Side-chain swaps in a minibinder for a Band 7 domain-containing protein

The target is a Band 7 domain-containing protein from seed plants (Spermatophyta).

Target sequence: MGNLFCCVQVGQSTVAIKERFGRFEDVLEPGCHCLPCFLGSQLAGHLSLRLQQLDVRCETKTKDNVFVNVVASIQYRALADKASDAFYKLTDTRKQIQSYVFDVIRASVPKLNLDDVFEQKTEIAKAVEEELEKAMSAYGYEIAQTLIVDIEPDVHVKRAMNEINAGKISSRNE

Starting binder: GHHRDYAGEQATRFLEELVRYIEEHPDEEFSIEYIDNLISIVKRFMRRYGGKHQRRLQRILERLRRVRNQ

Co-folded model of the target and the binder:
């Protein structure tokens, strides 16, 4: 009798996901909760509501054919009122964010000359943030901030040079 | 202003890093077309950014011309 209940403590800035017979039932807020485990109630897991940061490194090429690594910093968090979406809908939230960041940057940077990329970092970051907010809200996440933190030469310049190498230029120029 | 100076500093550092890589890796056989494109870009930067970057950009230009003549 006294061991028929499961007491769980939900920490601050987290929520717990409660299931009954394997089906989602409720989101448990911070505090102590007692679950009637003998009635099929169980804890499916915890979800952090804390701000998280992901750095994404995207390799691309400018309009004037300079290869760059664009480094974006994404700050995001799950929303308490969409916690079931955030818990159940994505296996790998970070990979999903990375994919959207790649998509926007690889659509945006090739339209810009190199100097424009440096001067329009804020506009590029805004475009990424807008697309991420639209896409990630369906999964119960919000994007708190998006920044372009660095633009570096791509260490793989060799691959681009090999495709237009001096051998082809030499055979053509004669 | 301050945004143009900030962007100019980042762009100049980018070009310095890229030229250093090209100089340190002669075995990668950078095409004359690629080097000429970079020279054109540096000249555009020299027109766009103020005097505080001019000496560095001029030095980058000279280094690229040296690489081109090899």
């Amino acid at each position: 009798m006294g061991n028929l209940f499961c007491c769980v403590q939900v920490g601050q800035s987290t929520v717990a996901i409660k299931e009954r017979f394997g089906r989602f039932e409720d989101v448990l807020e911070p505090g102590c909760h007692c679950l009637p485990c003998f009635l099929g109630s169980q804890l499916a897991g915890h979800l952090s509501l804390r701000l998280q940061q992901l750095d994404v490194r995207c390799e691309t090429k400018t309009k004037d054919n300079v290869f760059v690594n664009v480094v974006a910093s994404i700050q995001y968090r799950a929303l308490a009122d969409k916690a079931s979406d955030a818990f159940y809908k994505l296996t790998d939230t970070r990979k999903q964010i990375q994919s959207y960041v790649f998509d926007v940057i690889r659509a945006s940077v090739p339209k810009l000359n190199l100097d424009d990329v440096f001067e329009q970092k804020t506009e590029i970051a805004k475009a990424v943030e807008e697309e991420l907010e639209k896409a990630m809200s369906a999964y119960g996440y919000e994007i708190a901030q998006t920044l372009i933190v660095d633009i570096e030469p791509d260490v793989h310049v060799k691959r681009a040079m090999n495709e237009i190498n001096a051998g082809k230029i030499s055979s053509r120029n004669e | 202003g301050h945004h143009r100076d900030y962007a100019g500093e980042q762009a100049t550092r980018f070009l310095e890093e890229l030229v250093r890589y090209i100089e340190e890796h002669p075995d990668e056989e950078f095409s004359i077309e690629y080097i000429d494109n970079l020279i054109s870009i540096v000249k555009r930067f020299m027109r766009r950014y103020g005097g505080k970057h001019q000496r560095r950009l001029q030095r980058i230009l000279e280094r690229l011309r040296r690489v081109r003549n090899q």

All structures and outcomes here come from computed predictions, not from measurements of binding.

Q: The starting binder is the first parent sequence, the running best against which a variant is judged. What does Ile41→Leu do in its second helix?

A: Predicted binding is reduced. Ile41 rests against the target's Asp64, whereas leucine meets the target's Leu114 instead. Isoleucine branches closer to the backbone than leucine does, and that shape may fit better beside Asp64. Ile41 stays.

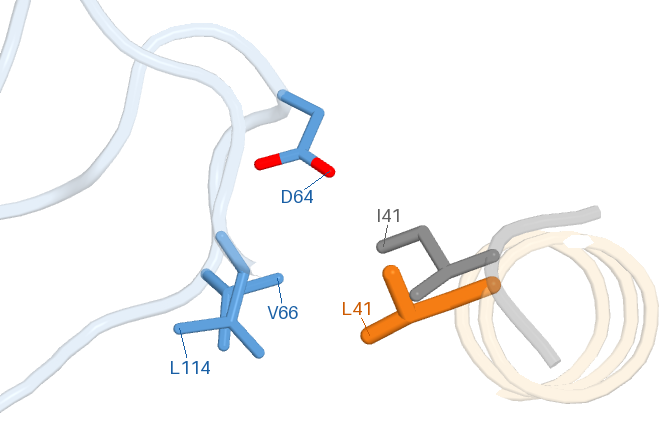
Ile41→Leu near the target's Asp64, Val66 and Leu114, with the old side chain gray, the new one orange and target residues blue. Each close-up shows one of several predicted models, with close polar atoms joined by dashes; the text goes by what most predictions agree on, which may be fewer bonds.

Q: What about Arg4→Gln, early in the binder's first helix?

A: Predicted binding is unchanged. Arginine only grazes the target's Glu119, as does glutamine, so the positive charge seems to contribute little. Elsewhere, the binder's Glu28 and Phe30 lose their packing on the target's Lys158 and Val157, respectively, at no evident cost. The swap is not kept.

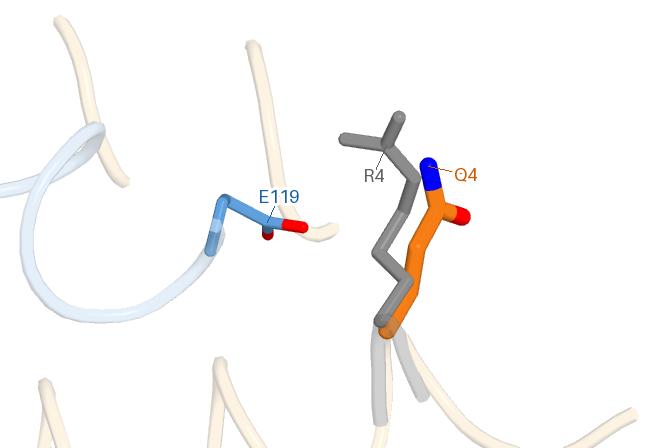
Arg4→Gln beside the target's Glu119, with the old binder laid onto the new pose.

Q: How does Gln10→Val, further along that helix, fare?

A: It makes no real difference to predicted binding. Gln10 lies against the target's Phe118 and hydrogen-bonds to its Lys121. Valine keeps the packing but has no polar group for the bond, which suggests that this bond is dispensable. The parent sequence stands.

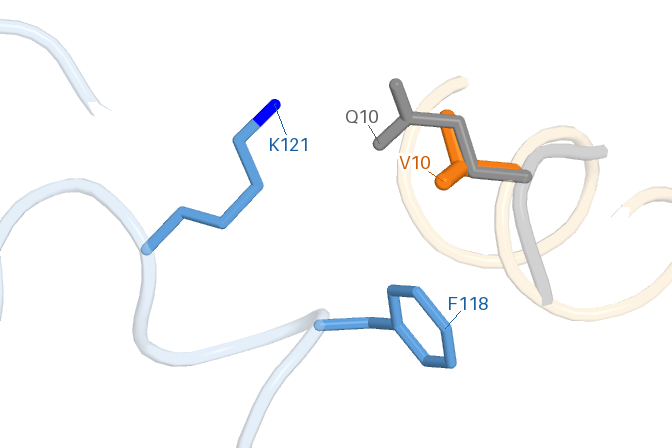
Gln10→Val with the target's Phe118 and Lys121.

Q: What follows from Arg4→Asn?

A: Predicted binding stays about level. The short asparagine gives up even arginine's faint touch on the target's Glu119, another sign that the interface hardly depends on this position. Arg4 remains.

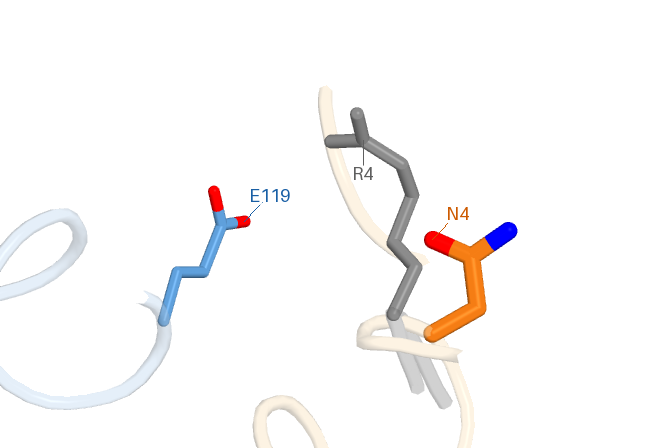
Arg4→Asn near the target's Glu119.

Q: What happens with Phe14→Val in the first helix, Phe30→Tyr in the loop between the helices and Arg48→Ala in the second helix, all together?

A: Predicted binding is greatly reduced, and the variant cannot be placed reliably on the target. In the parent sequence, Phe14 nestles among the target's Val66, Val68, Leu114, Phe118, Ile151, Glu152 and Pro153, a largely hydrophobic patch. Phe30 lies against the target's Val157 and Met161, while Arg48 forms salt bridges to its Asp115, Asp116 and Glu119.

Valine would cover much less of the patch than an aromatic ring, and alanine has no charge to offer the acids. Either loss could be costly, but the combined variant cannot assign blame to any one swap. It is discarded.

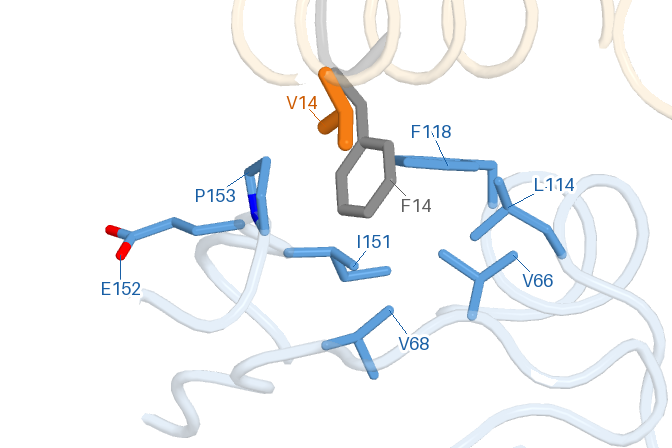
Phe14→Val among the target's Val66, Val68, Leu114, Phe118, Ile151, Glu152 and Pro153, with the variant laid onto the earlier design's pose.

Q: Does Ile32→Val, at the start of the second helix, change anything?

A: The swap leaves predicted binding where it was. Neither side chain keeps in contact with the target, so trimming one carbon removes nothing from the interface. The binder's Tyr49 gains packing on the target's Glu119 without apparent benefit, and Ile32 is retained.

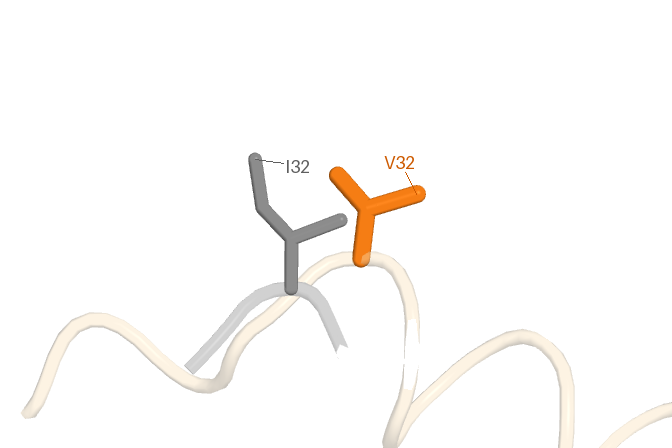
Ile32→Val, with no target residue close enough to draw.

Q: And Arg4→Lys?

A: Predicted binding is unchanged. Lysine keeps the positive charge and, like arginine, just brushes the target's Glu119. As with glutamine, the binder's Glu28 and Phe30 come away from the target's Lys158 and Val157. Position 4 appears to accept charged and neutral polar side chains alike, and the parent sequence is left as it is.

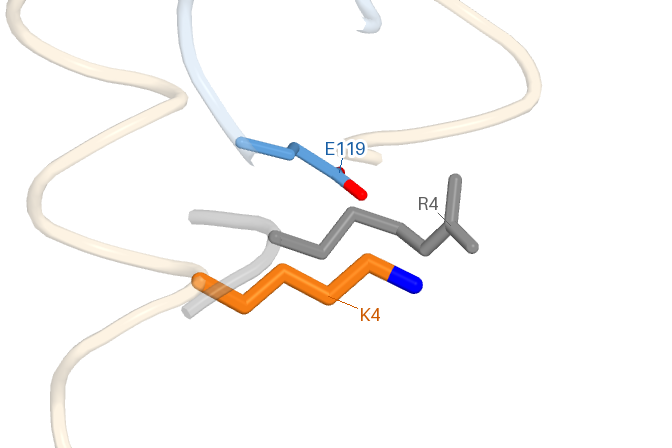
Arg4→Lys beside the target's Glu119.

Q: What does Arg44→Tyr do in the second helix?

A: It is expected to hurt badly, and no dependable bound arrangement emerges. Arg44 makes salt bridges to the target's Asp64 and Asp115. Tyrosine puts a stiff, uncharged ring where a flexible, positive side chain reached both acids. Because this swap is made alone, the damage traces to position 44, probably through lost charge pairing, poor fit or both. Arg44 stays.

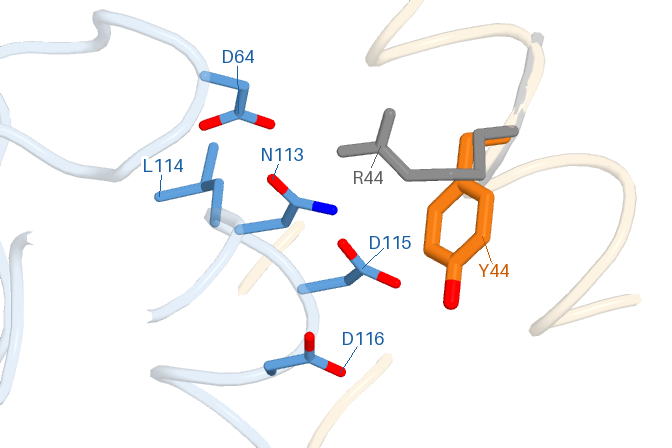
Arg44→Tyr near the target's Asp64, Asn113, Leu114, Asp115 and Asp116, with the variant laid onto the earlier design's pose.

Q: What about Ser40→Arg, one turn earlier in the same helix?

A: Predicted binding is improved, though the contacts do not explain why. Neither serine nor arginine touches the target consistently. Elsewhere, the binder's Glu17 comes near the like-charged Glu152 of the target, and the binder's Phe30 leaves the target's Val157, neither an obvious advantage. Extra positive charge might suit the target's acidic surface from a distance, but that is conjecture. Arg40 joins the parent sequence.

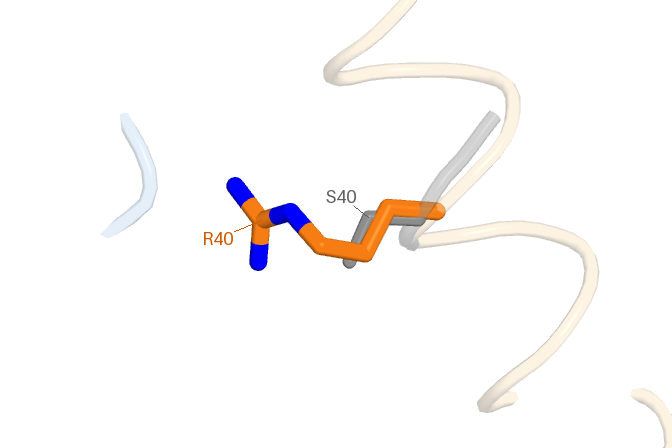
Ser40→Arg, with no target residue near enough to be shown.

Q: How does the binder respond to Asp27→Glu, Phe30→Tyr and Ser31→Pro, all in the connecting loop?

A: Together they are expected to help. In the parent sequence, Phe30 only skims the target's Lys158, Asn162 and Asn165. Tyr30 packs against the target's Val157 and hydrogen-bonds to the backbone of its Val155, a bond that phenylalanine's side chain, lacking the hydroxyl, cannot make. Position 27 has no stable contact before or after. Pro31 gives up serine's slight touch on the target's Met161 and Asn165, but may stiffen the loop.

The binder's Tyr49 also settles against the target's Asp115, and its Glu17 is no longer close to the target's Glu152. Tyrosine's bond is an appealing explanation, but no variant isolates it. All three swaps are carried forward.

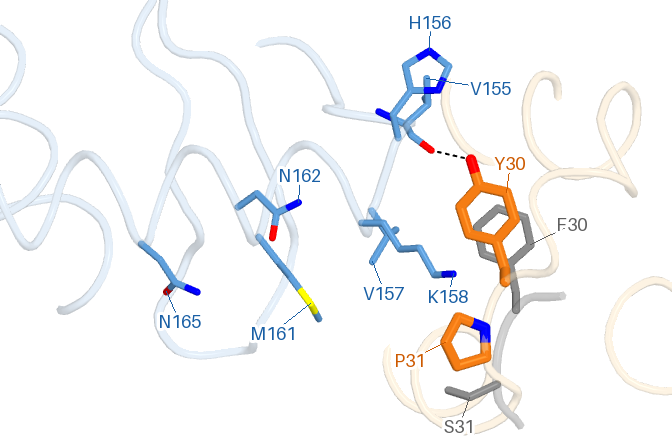
Phe30→Tyr and Ser31→Pro with the target's Val155, His156, Val157, Lys158, Met161, Asn162 and Asn165.

Q: What is the effect of Arg48→Lys?

A: Predicted binding holds steady. Lysine reproduces both arginine's packing on the target's Asp115 and its salt bridges to Asp115, Asp116 and Glu119. This acidic cluster seems content with either long, positive side chain. The parent sequence keeps Arg48.

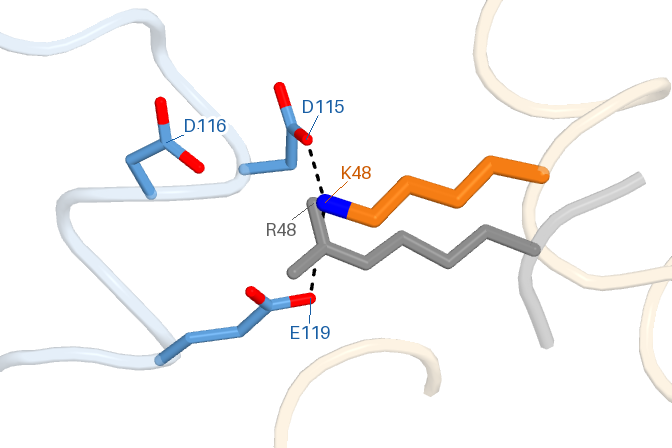
Arg48→Lys facing the target's Asp115, Asp116 and Glu119.

Q: What comes of combining Arg4→Tyr and Glu17→Ile in the first helix with Asn37→Arg in the second?

A: Predicted binding falls sharply, and the binder's position on the target becomes uncertain. Beforehand, Arg4 is only marginally in touch with the target's Glu119, Glu17 rests on the target's Pro153, and Asn37 hydrogen-bonds to the backbone of the target's Asp64. A long arginine may not fit where the compact asparagine meets that backbone, and isoleucine may sit differently against the proline. Tyrosine is also unlike anything else tried at position 4. The effects cannot be separated, and none of the swaps is kept.

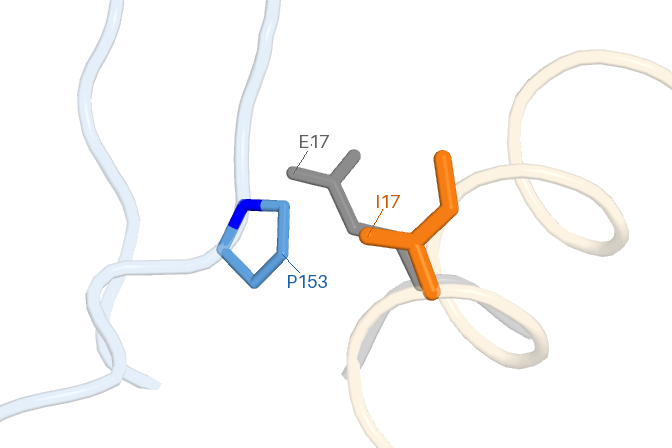
Glu17→Ile beside the target's Pro153, with the variant laid onto the earlier design's pose.

Q: How does Ala11→Leu, in the first helix, turn out?

A: Predicted binding is essentially the same. Alanine contacts the target's Phe118, and the larger leucine reaches its Leu114 and Asp115 as well. The binder's Tyr49 also gains packing on the target's Glu119. There is evidently room for a bigger side chain, but broader contact does not by itself bring a gain. Ala11 stays.

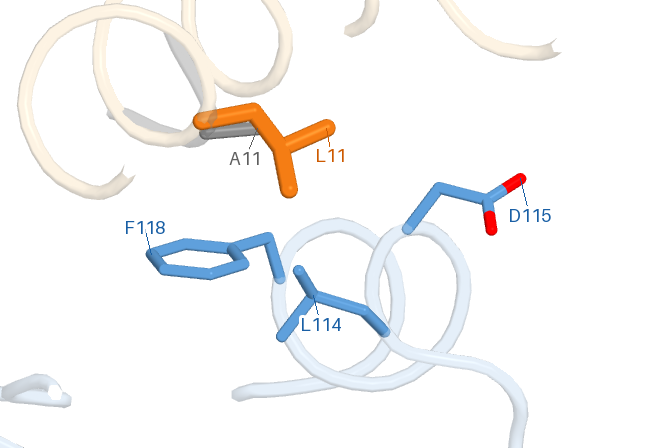
Ala11→Leu with the target's Leu114, Asp115 and Phe118.

Q: What does Gln10→Gly do?

A: This swap is expected to help. In the current parent sequence, Gln10 packs against the target's Phe118, which glycine scarcely reaches. Elsewhere, the binder's Tyr34 gains a hydrogen bond to the backbone of the target's Phe67. The binder's Tyr49 moves its hydrogen bond from the target's Glu119 to Asp115, while Arg48 stops packing on Asp115.

Glycine usually makes a helix less stable, so the gain is not an obvious one. Removing the side chain may let the binder settle differently, in a way that valine, tried on an earlier parent sequence, did not. Gly10 is carried forward.

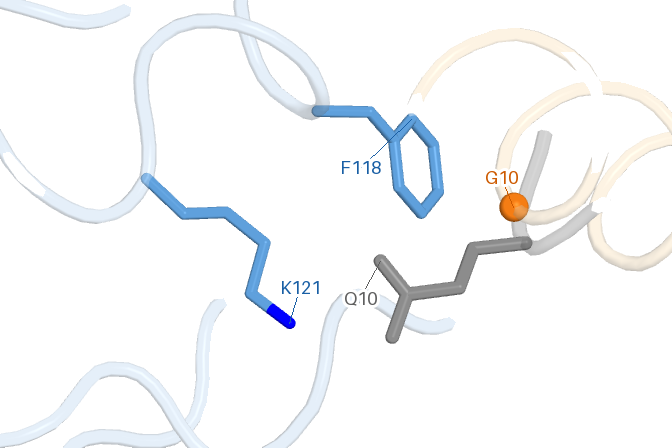
Gln10→Gly near the target's Phe118 and Lys121.

Q: What happens with Tyr6→Glu in the first helix, plus Glu33→Pro and Ile41→Val in the second?

A: Predicted binding is unchanged. Positions 6 and 33 have no lasting contact with the target in either form. Val41 keeps isoleucine's packing on the target's Asp64 and also touches its Val66. The binder's Arg48 packs on the target's Asp115 again, but its Tyr34 loses the bond to the target's Phe67. Small gains and losses may cancel, and the variant is set aside.

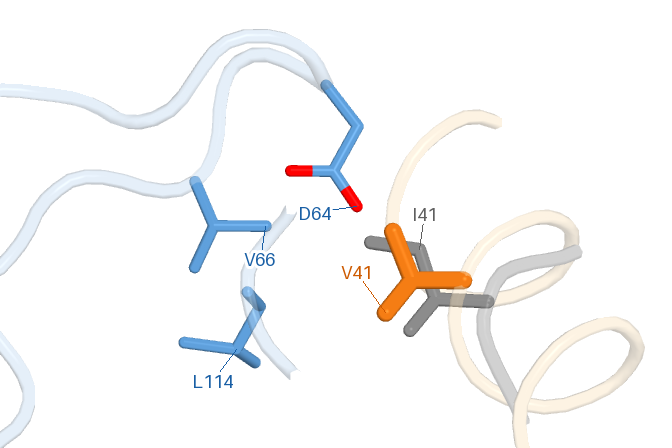
Ile41→Val with the target's Asp64, Val66 and Leu114.

Q: And Ile41→Val on its own?

A: It is expected neither to help nor to hurt. Valine still rests on the target's Asp64, and the binder's Leu38 now meets the target's Val66. Valine shares isoleucine's branch next to the backbone, which may be why it is tolerated where leucine was not. Ile41 is retained.

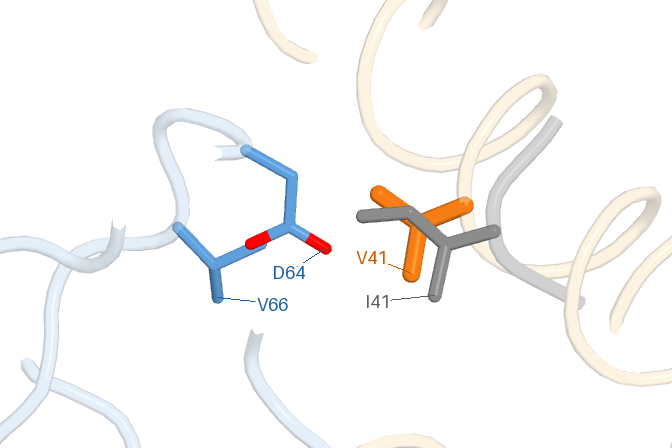
Ile41→Val beside the target's Asp64 and Val66.

The best design overall carries Gln10→Gly, Asp27→Glu, Phe30→Tyr, Ser31→Pro and Ser40→Arg. Its predicted binding is greatly improved over the start, and its interface is modelled with confidence.

Final binder: GHHRDYAGEGATRFLEELVRYIEEHPEEEYPIEYIDNLIRIVKRFMRRYGGKHQRRLQRILERLRRVRNQ

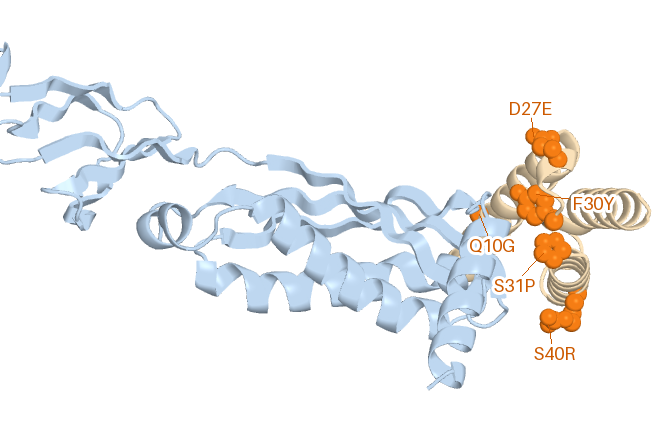
The whole final complex, with the target pale blue, the binder pale orange and side chains that differ from the start as orange spheres.

What the predictions favor against this target is hydrophobic packing flanked by positive charge. The binder's Phe14 covers the patch around the target's Val66, Leu114, Phe118 and Ile151, and a large nonpolar side chain looks appropriate there, though it was never changed alone. The binder's Ala7, Ala11, Leu15, Leu18, Tyr21 and Phe45 extend the packing. Facing the target's Asp64, Asp115, Asp116 and Glu119, the predictions favor arginine at binder position 44 and arginine or lysine at 48.

Hydrogen bonds complete the modelled interface. The binder's Tyr30, Tyr34 and Asn37 reach the target's backbone at Val155, Phe67 and Asp64/Asn65, respectively, and its Tyr49 bonds to the target's Asp115. Binder position 41 suits isoleucine or valine. Gly10 and Arg40 are also favored, apparently for indirect reasons, while position 4 tolerates several polar residues.

The predictions argue against tyrosine at binder position 44, leucine at 41, shrinking Phe14 and Arg48 in the same design, and combining Tyr4, Ile17 and Arg37.